Target, SAV-6107-like HEPN domain-containing protein from Actinomycetota: MTTGNAIETKVVVDAHRLLDQAIRIADDGDLVADRAERYRLYYLAALRTAGAALAVLESRRRAPRGQRNAWVRLGAQGSTAPESGVERFADFFAAHSVVRQRIETGLVHDVEQAAVARLRVGLTDFIATTESILADYEQGKASSESRTA

Starting antibody Fv, numbered sequentially along each chain: VH: DVQLQESGPSLVKPSQTLSLTCSVTGDSITDILRSWIRKFPGNRLEYMGFVFDEVLKLYNPSLKSRISITRDTSKNQYYLDLNSVTTEDTATYYCANRQLSYWGQGTLVTVSA VL: DIVLTQSPATLSVTPGNSVSLSCRASQSVSIALHWYQQKSHESPRLLIKYATTLESGIPSRFSGSGSGTDFTLSINSVETEDFGMYFCQQRDQFPYTFGGGTKLEIK

Structure prediction before any mutation:
């Protein structure tokens, strides 16, 4: 049973849109002097990147009912498909989400430059991994159709 | 092969600081979260906290300001300091990786006068 | 903090029989629930991650199910090396917490 091209096309379009947004948000963050705001923007870009990866990964393996935590969803996908390489990002960004929450609740008003730099490096790696996932998905579309011939 | 090994004193007096070292071989401690967990008598496990770097670290609120987790990347080691210990801190202490898929062998620390 | 309640506290079983161990969370942890085994004088060993995913190297007689607040670890045809303590852990919200454990012992 092959899925229709319209469904796969929507996945590709949605994933590219989210990934483009992530890249733009990261670029905007690079121009911001305030370290807490840079941190927030990089984390937001990571969430958009996760959305892109999940659009692809969850199209083949549906999300658990009621799960809203992007990093838990990503970790679960990475655990069942370790070749995707996303599990380490799930744990990495989940840890950063705790720091972001403390910034949003006013418990932290300044963030060390090292933490911002670490988040940005992790974001760059995650975007690259997600680009590979999307590229493989687009190529695998032709491969999966060969099984029906 | 990844190995984690706890080391430090097995006996600490009340009010002192408990200090432990986790030595990691076969894996770098950079770019990964490193954890400390303890198991009390009676089989209760407590997640104490993690360290990623000098800034990204988080401690269980149950330990308040008594806990510090630090690292030395040049030695590929990370450390636990627990201040002002009491007999209630008697436990087996474990270091572990971020997913808790690799654990050290554990070290029993007894807090006793 | 999220409380994980494991039941039963002790489960006696004859090798070859199957068992199920329960973990109940005080609030939803979605699928961020993990299972560990600890035998006497050994460190904990990860069995199941994200409620249902078997860790590499763990025998297929182990399986996990559930989501939200109610989770089950199942062992099909218990073997003698399976006796020991079993803990659940949630990593949905910090601080991460463990259940009180279930002791699996020979009947």
């Amino acid at each position: 049973m092959t899925t229709g091209n319209a469904i796969e096309t929507k996945v590709v379009v949605d994933a590219h849109r989210l990934l483009d947004q992530a890249i733009r948000i990261a670029d905007d963050g690079d121009l911001v002097a305030d370290r807490a705001e840079r941190y927030r923007l990089y984390y937001l870009a990571a969430l958009r990147t996760a959305g892109a990866a999940l659009a692809v990964l969850e199209s083949r393996r549906r999300a658990p009912r009621g799960q809203r935590n992007a990093w838990v969803r990503l970790g679960a996908q990475g655990s069942t498909a370790p070749e995707s390489g996303v599990e380490r990002f799930a744990d990495f960004f989940a840890a950063h989400s705790v720091v972001r929450q403390r910034i949003e609740t006013g418990l932290v008003h300044d963030v060390e430059q090292a933490a911002v730099a670490r988040l940005r490096v992790g974001l760059t790696d995650f975007i690259a991994t997600t680009e590979s996932i999307l590229a493989d998905y687009e190529q695998g579309k032709a491969s999966s159709e060969s099984r029906t011939a | 092969d990844v190995q984690l090994q706890e080391s430090g004193p097995s006996l600490v007096k009340p009010s002192q600081t408990l200090s432990l070292t986790c030595s990691v071989t076969g894996d770098s401690i950079t770019d990964i979260l490193r954890s400390w967990i303890r198991k009390f008598p009676g089989n209760r496990l407590e997640y104490m906290g993690f360290v990623f770097d000098e800034v990204l670290k988080l401690y269980n609120p149950s330990l308040k300001s008594r806990i510090s987790i630090t690292r030395d990347t040049s030695k590929n080691q990370y450390y636990l300091d627990l201040n002002s210990v009491t007999t209630e801190d008697t436990a087996t202490y474990y270091c572990a990786n971020r997913q808790l898929s690799y654990w050290g062998q554990g070290t029993l620390v007894t807090v006793s006068a | 903090d999220i409380v994980l309640t494991q039941s039963p506290a002790t489960l006696s079983v004859t090798p070859g029989n199957s068992v199920s161990l329960s973990c109940r969370a005080s609030q939803s942890v979605s699928i961020a629930l993990h299972w560990y085994q600890q035998k006497s004088h050994e460190s904990p060993r990860l069995l199941i991650k994200y409620a249902t995913t078997l860790e590499s190297g763990i025998p297929s007689r182990f399986s996990g199910s559930g989501s939200g607040t109610d989770f089950t670890l199942s062992i099909n045809s218990v073997e003698t090396e399976d006796f020991g303590m079993y803990f659940c852990q949630q990593r949905d919200q910090f601080p991460y917490t463990f259940g009180g454990g279930t002791k699996l012992e020979i009947k």

All structures and binding effects below are model predictions, and experiments might show otherwise.

## Mutant 1

Heavy-chain F50Y and R98Y were combined with light-chain A32Y and D92K. Heavy-chain F50 had rested on target A95, and R98 had formed a salt bridge with target D91. Light-chain A32 had contacted target V72, while D92 had only grazed target N69 and V72.

The mutant was predicted to bind worse than the starting design and was not carried forward. It could not be placed reliably on the target. Loss of the salt bridge or crowding by tyrosine near target V72 may have contributed, but the four effects could not be separated.

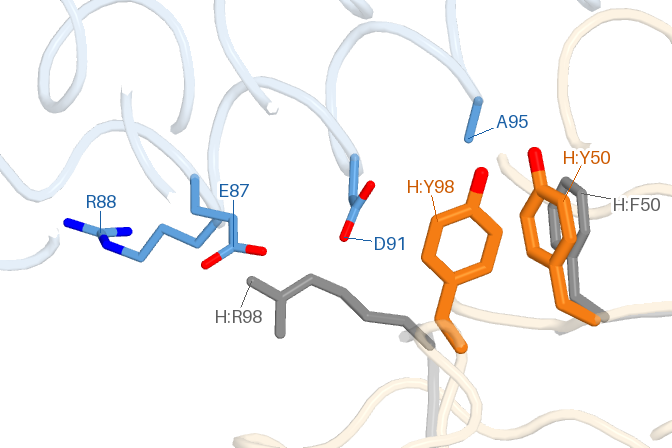
Heavy-chain R98Y and F50Y, overlaid on the earlier pose near target E87, R88, D91 and A95, with old side chains in gray, new ones in orange and target residues in blue. Each close-up shows one of several predicted models, with close polar atoms joined by dashes; some don't hold up in repeat predictions, and the text doesn't count them.

## Mutant 2

Two conservative light-chain substitutions, S30T and Y50F, were made in the starting design. S30 in CDR-L1 had hydrogen-bonded to target Q67, and Y50 in CDR-L2 had lain against helical target residues G75, A76 and S79.

The pair was predicted to be deleterious and was dropped. With the binding geometry uncertain, it remained unclear whether the added methyl group of threonine or the missing hydroxyl of tyrosine mattered more.

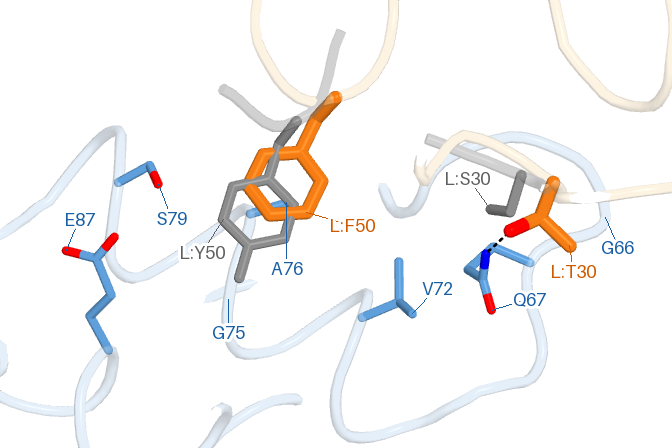
Light-chain Y50F and S30T, with target residues including Q67, G75, A76 and S79.

## Mutant 3

This mutant carried heavy-chain L33M, F52W and R98L with light-chain S30K. Heavy-chain L33 had made marginal contact with target D91, F52 had packed against target F92 and R118, and R98 had paired with target D91. Light-chain S30 had supplied the hydrogen bond to target Q67.

It was predicted to bind worse, leaving the starting design as the best design so far. No dependable model of the complex emerged. Leucine could not have preserved the salt bridge, and lysine may have been unwelcome near target R68, but neither explanation was tested alone.

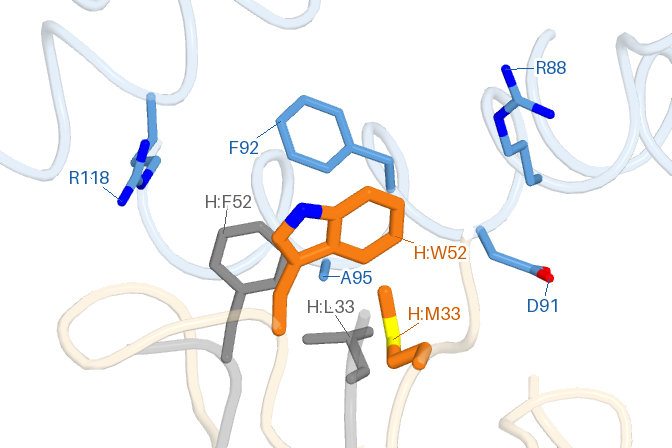
Heavy-chain F52W and L33M beside target R88, D91, F92, A95 and R118.

## Mutant 4

Heavy-chain L58D replaced a CDR-H2 leucine that had made hydrophobic contact with target V98.

The substitution was predicted to be beneficial, and the mutant became the best design so far. The aspartate stayed against target V98 and added a salt bridge to target R102, one helical turn away. Elsewhere, heavy-chain Q99 moved its packing from target E87 to D91, light-chain I31 reached target A76, and heavy-chain R71 came near the like-charged target R118. Engaging target R102 plausibly helped, although this did not establish that a negative charge was required.

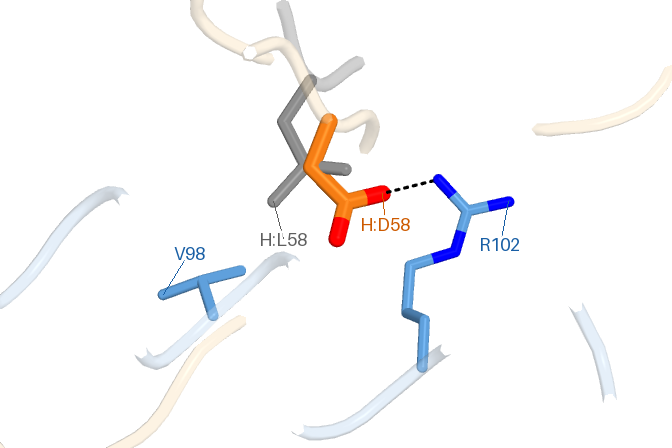
Heavy-chain L58D with target V98 and R102.

## Mutant 5

Heavy-chain L33W was introduced with light-chain S30D, I31V and A32G. In the best design so far, heavy-chain L33 had contacted target A95. Light-chain S30 had hydrogen-bonded to target Q67, I31 had touched target P64 and A76, and A32 had sat against target V72.

This combination was predicted to bind much better, and all four substitutions were kept. Heavy-chain W33 retained the contact with target A95. Light-chain D30 lay against target Q67 and hydrogen-bonded to the backbone of R68 and N69, while light-chain V31 kept target P64 and made a backbone hydrogen bond to Q67. Light-chain G32 only brushed target V72, which light-chain Y50 now reached. Light-chain S67 and D92 also gained contacts, with target P64 and N69 respectively.

Smaller CDR-L1 side chains may have let the target loop approach more closely, with the carboxylate well suited to accepting backbone hydrogen bonds. No single substitution could be credited.

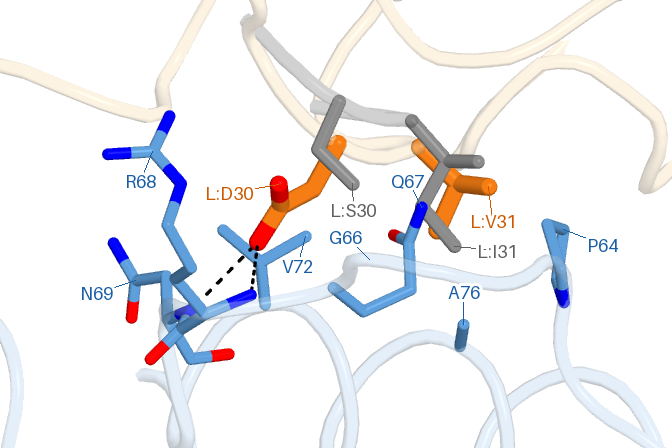
Light-chain I31V and S30D, with target residues including P64, Q67, R68, N69 and V72.

## Mutant 6

Heavy-chain K57D accompanied light-chain S28E, D30T and Y50H. Heavy-chain K57 and light-chain S28 had been at the fringes of target R102 and R68, respectively. Light-chain D30 had held the target loop at Q67 to N69, and Y50 had covered target V72, G75, A76 and S79.

The set was predicted to be strongly deleterious and was discarded. Its position on the target was unresolved. Removing the light-chain D30 carboxylate and shrinking the Y50 ring may have outweighed any benefit from placing acids near target arginines.

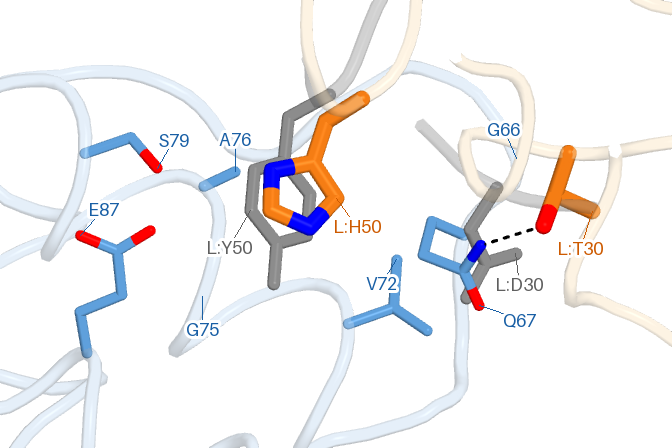
Light-chain Y50H and D30T, with target residues including Q67, V72, G75, A76 and S79.

## Mutant 7

Light-chain G32L added a branched side chain in CDR-L1, where glycine had been in faint contact with target V72.

The mutant was predicted to bind much worse, so glycine was retained. No reliable pose was obtained. Leucine might seem a natural partner for valine, but there was probably too little room for it, in keeping with the poor showing of the mutant containing light-chain A32Y.

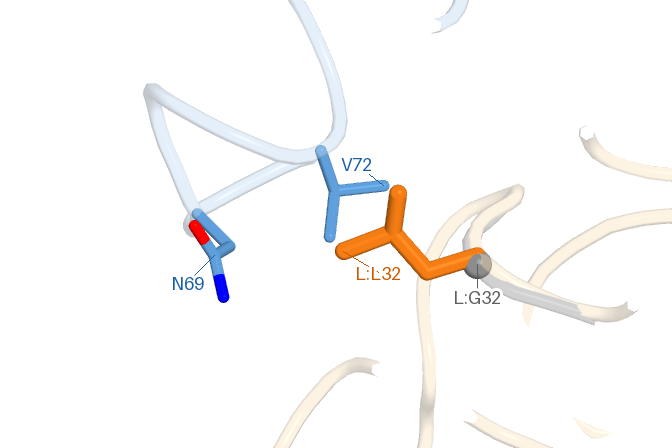
Light-chain G32L, overlaid on the earlier pose near target N69 and V72.

## Mutant 8

Heavy-chain F50V was paired with light-chain V31F. Heavy-chain F50 had packed against target V98, and light-chain V31 had contacted target P64 and made a backbone hydrogen bond to Q67.

Together they were predicted to be highly deleterious, and neither was adopted. Heavy-chain V50 had no consistent target contact. Light-chain F31 touched target P64 and A76 but lacked the hydrogen bond. Although heavy-chain R98 and Q99 gained some packing, heavy-chain F52 lost target F92, heavy-chain D31 lost its salt bridge to target R118, and light-chain Y50 lost target S79. A gap at one site, excess bulk at the other, or both may have loosened the interface.

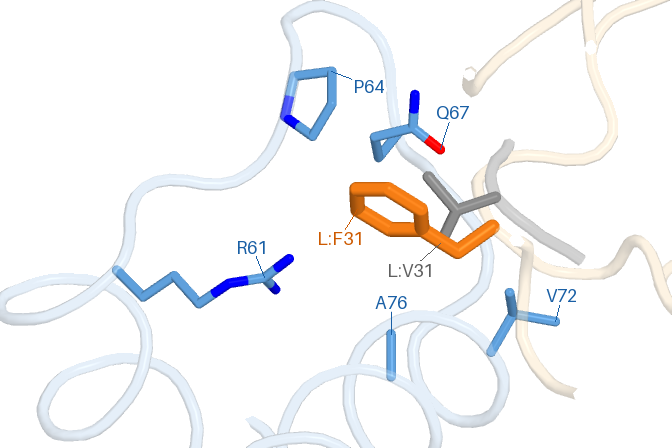
Light-chain V31F amid target R61, P64, Q67, V72 and A76.

## Mutant 9

Two heavy-chain substitutions, L56I and Q99P, were made together. L56 in CDR-H2 had nestled against target A95, H96 and V99, and Q99 in CDR-H3 had hydrogen-bonded to target E87 and D91.

The mutant was predicted to bind better and became the best design so far. Heavy-chain I56 touched the same residues as leucine, P99 made no persistent contact, and the salt bridge from heavy-chain D31 to target R118 disappeared. The contacts therefore did not explain the gain. Isoleucine may have fitted more snugly, or proline may have stiffened the loop.

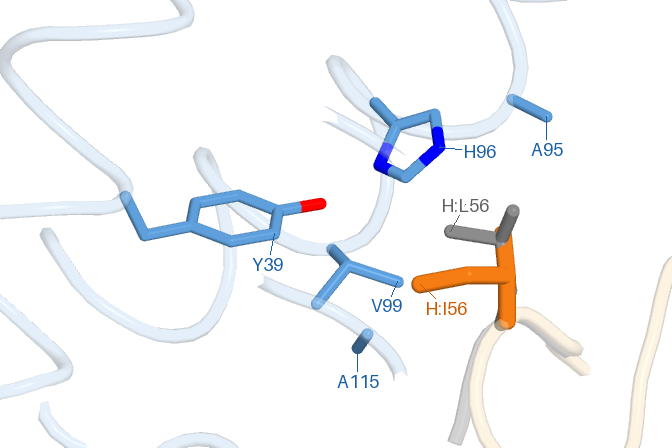
Heavy-chain L56I among target Y39, A95, H96, V99 and A115.

## Mutant 10

Light-chain T52K placed a positive charge in CDR-L2, where threonine had made no lasting contact with the target.

The substitution was predicted to be neutral and was not kept. Lysine likewise found no partner, probably because this position lay outside the interface. Heavy-chain K64 drew near the like-charged target R102, with no evident consequence.

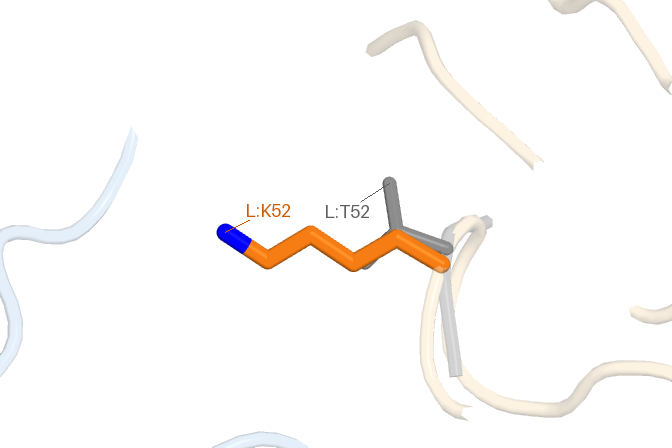
Light-chain T52K, with no target residue close enough to be drawn.

## Mutant 11

Heavy-chain F52R exchanged a CDR-H2 aromatic ring, which had rested on target F92 and A95, for a long, charged side chain.

The resulting Fv was predicted to bind far worse and was set aside. Its complex could not be modelled with confidence. Arginine probably suited this nonpolar patch poorly, and its charge may also have been repelled by nearby target R118.

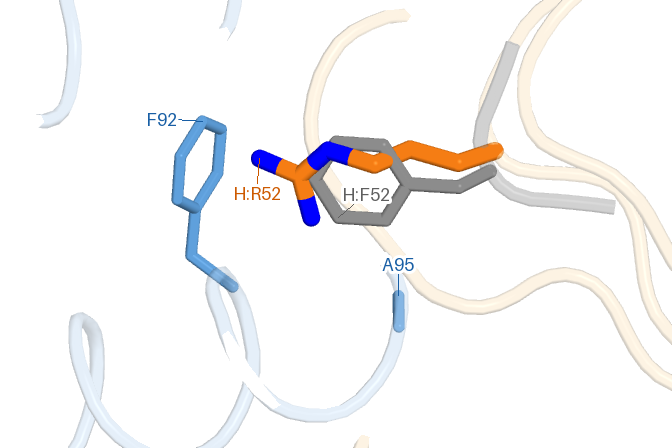
Heavy-chain F52R next to target F92 and A95.

## Mutant 12

Heavy-chain D58F replaced the aspartate that had contacted target V98 and formed a salt bridge with target R102.

This substitution was predicted to be beneficial, giving a new best design so far. The phenylalanine only skimmed target V98 and R102, but neighboring heavy-chain K57 gained a backbone hydrogen bond to R102. Heavy-chain V55 traded target E112 for R118, and heavy-chain W33 lost target A94.

The salt bridge was thus dispensable. Both the aspartate and phenylalanine mutants engaged target R102, by different routes, so the benefit may have come from how CDR-H2 settled. The ring's own contacts did little to explain it.

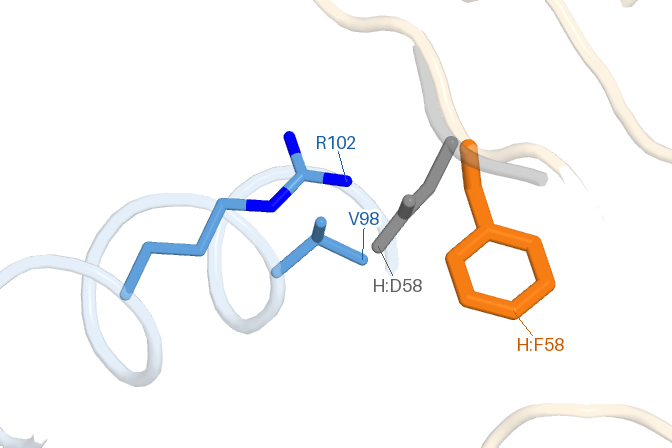
Heavy-chain D58F with target V98 and R102.

## Mutant 13

Light-chain K49Y altered a framework lysine that had lain against target S79 and formed a salt bridge with target E87.

The mutant was predicted to bind much worse, and lysine stayed. The pose shifted, with the tyrosine contacting target V72 instead. Heavy-chain W33 and F58 gained contacts, but heavy-chain K57 lost its hydrogen bond to target R102, and light-chain D30 lost its hold on target Q67 and R68. The lysine's charge pairing had probably helped to fix the orientation of the Fv.

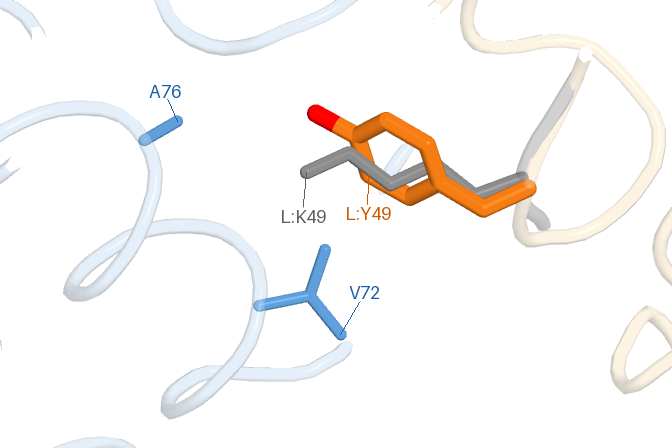
Light-chain K49Y near target V72 and A76, with the previous binder overlaid on the new pose.

## Mutant 14

Heavy-chain R98A truncated the CDR-H3 arginine that had packed against target D91 and formed a salt bridge with it.

The substitution was predicted to be deleterious and was not retained. Alanine made no stable contact, and heavy-chain F52 and V55 rearranged their contacts around target R118 and E112. Loss of the salt bridge was the likely cause, consistent with the poorer predictions for the mutants containing heavy-chain R98Y or R98L.

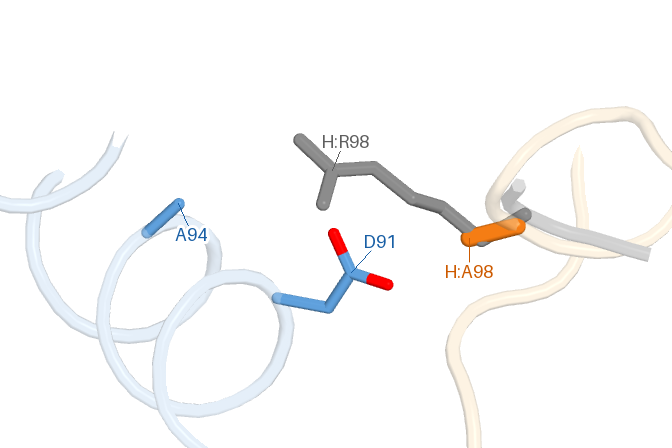
Heavy-chain R98A near target D91 and A94.

## Mutant 15

Heavy-chain I32G removed a CDR-H1 side chain that had not consistently touched the target.

It was predicted to be neutral, and isoleucine remained. Glycine also stayed clear of the target. Heavy-chain D31 regained its salt bridge to target R118 and heavy-chain W33 added contacts with target D91 and A94, while heavy-chain K57 lost its hydrogen bond to target R102. These changes may have offset one another.

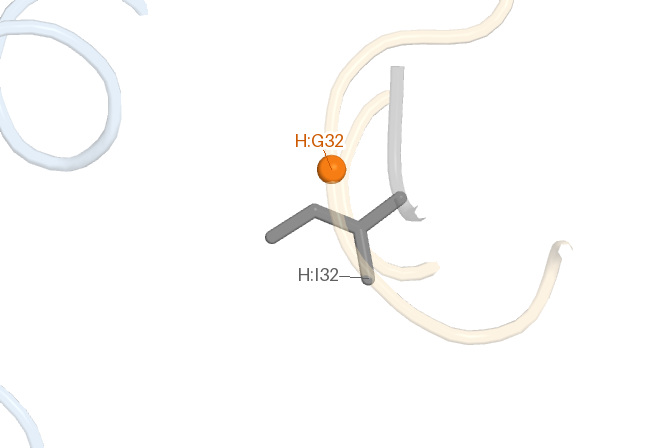
Heavy-chain I32G, with no target residue near enough to be shown.

## Final design and target preferences

Mutant 12 was the best design overall: VH: DVQLQESGPSLVKPSQTLSLTCSVTGDSITDIWRSWIRKFPGNRLEYMGFVFDEVIKFYNPSLKSRISITRDTSKNQYYLDLNSVTTEDTATYYCANRPLSYWGQGTLVTVSA VL: DIVLTQSPATLSVTPGNSVSLSCRASQSVDVGLHWYQQKSHESPRLLIKYATTLESGIPSRFSGSGSGTDFTLSINSVETEDFGMYFCQQRDQFPYTFGGGTKLEIK

It carried heavy-chain L33W, L56I, L58F and Q99P and light-chain S30D, I31V and A32G. It was predicted to bind much better than the starting design, with a confidently modelled interface.

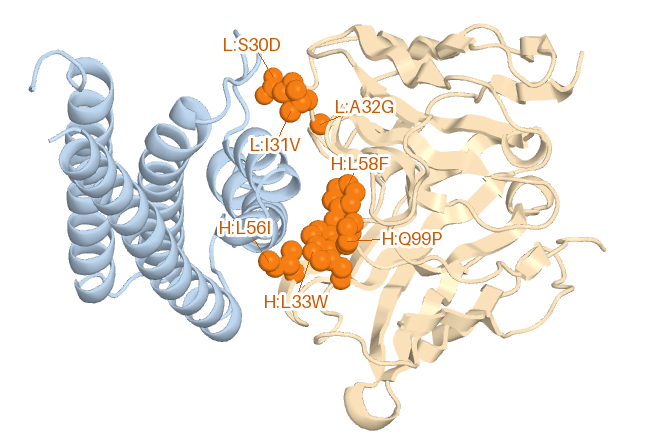
The final complex, with the target in pale blue, the binder in pale orange and side chains differing from the start as orange spheres.

The predictions favored nonpolar cover for the target helix bearing F92, A95, V98 and V99, supplied by heavy-chain W33, F50, F52 and I56. They also favored positive partners for its acidic residues: heavy-chain R98 for target D91 and light-chain K49 for target E87. At heavy-chain position 58, phenylalanine was preferred to aspartate, and aspartate to leucine.

Against the target loop from P64 to N69, the favored arrangement was a compact CDR-L1, with light-chain D30 accepting backbone hydrogen bonds, followed by V31 and G32. Light-chain Y50 covered the adjacent helix from target V72 to S79. Evidence for these residues came mostly from combined substitutions, except at position 32.

The clearest changes to avoid were bulk at light-chain position 32, arginine in place of heavy-chain F52, and loss of the basic side chain at light-chain 49 or heavy-chain 98. The substitutions tried outside the contact surface, at light-chain 52 and heavy-chain 32, offered no predicted advantage.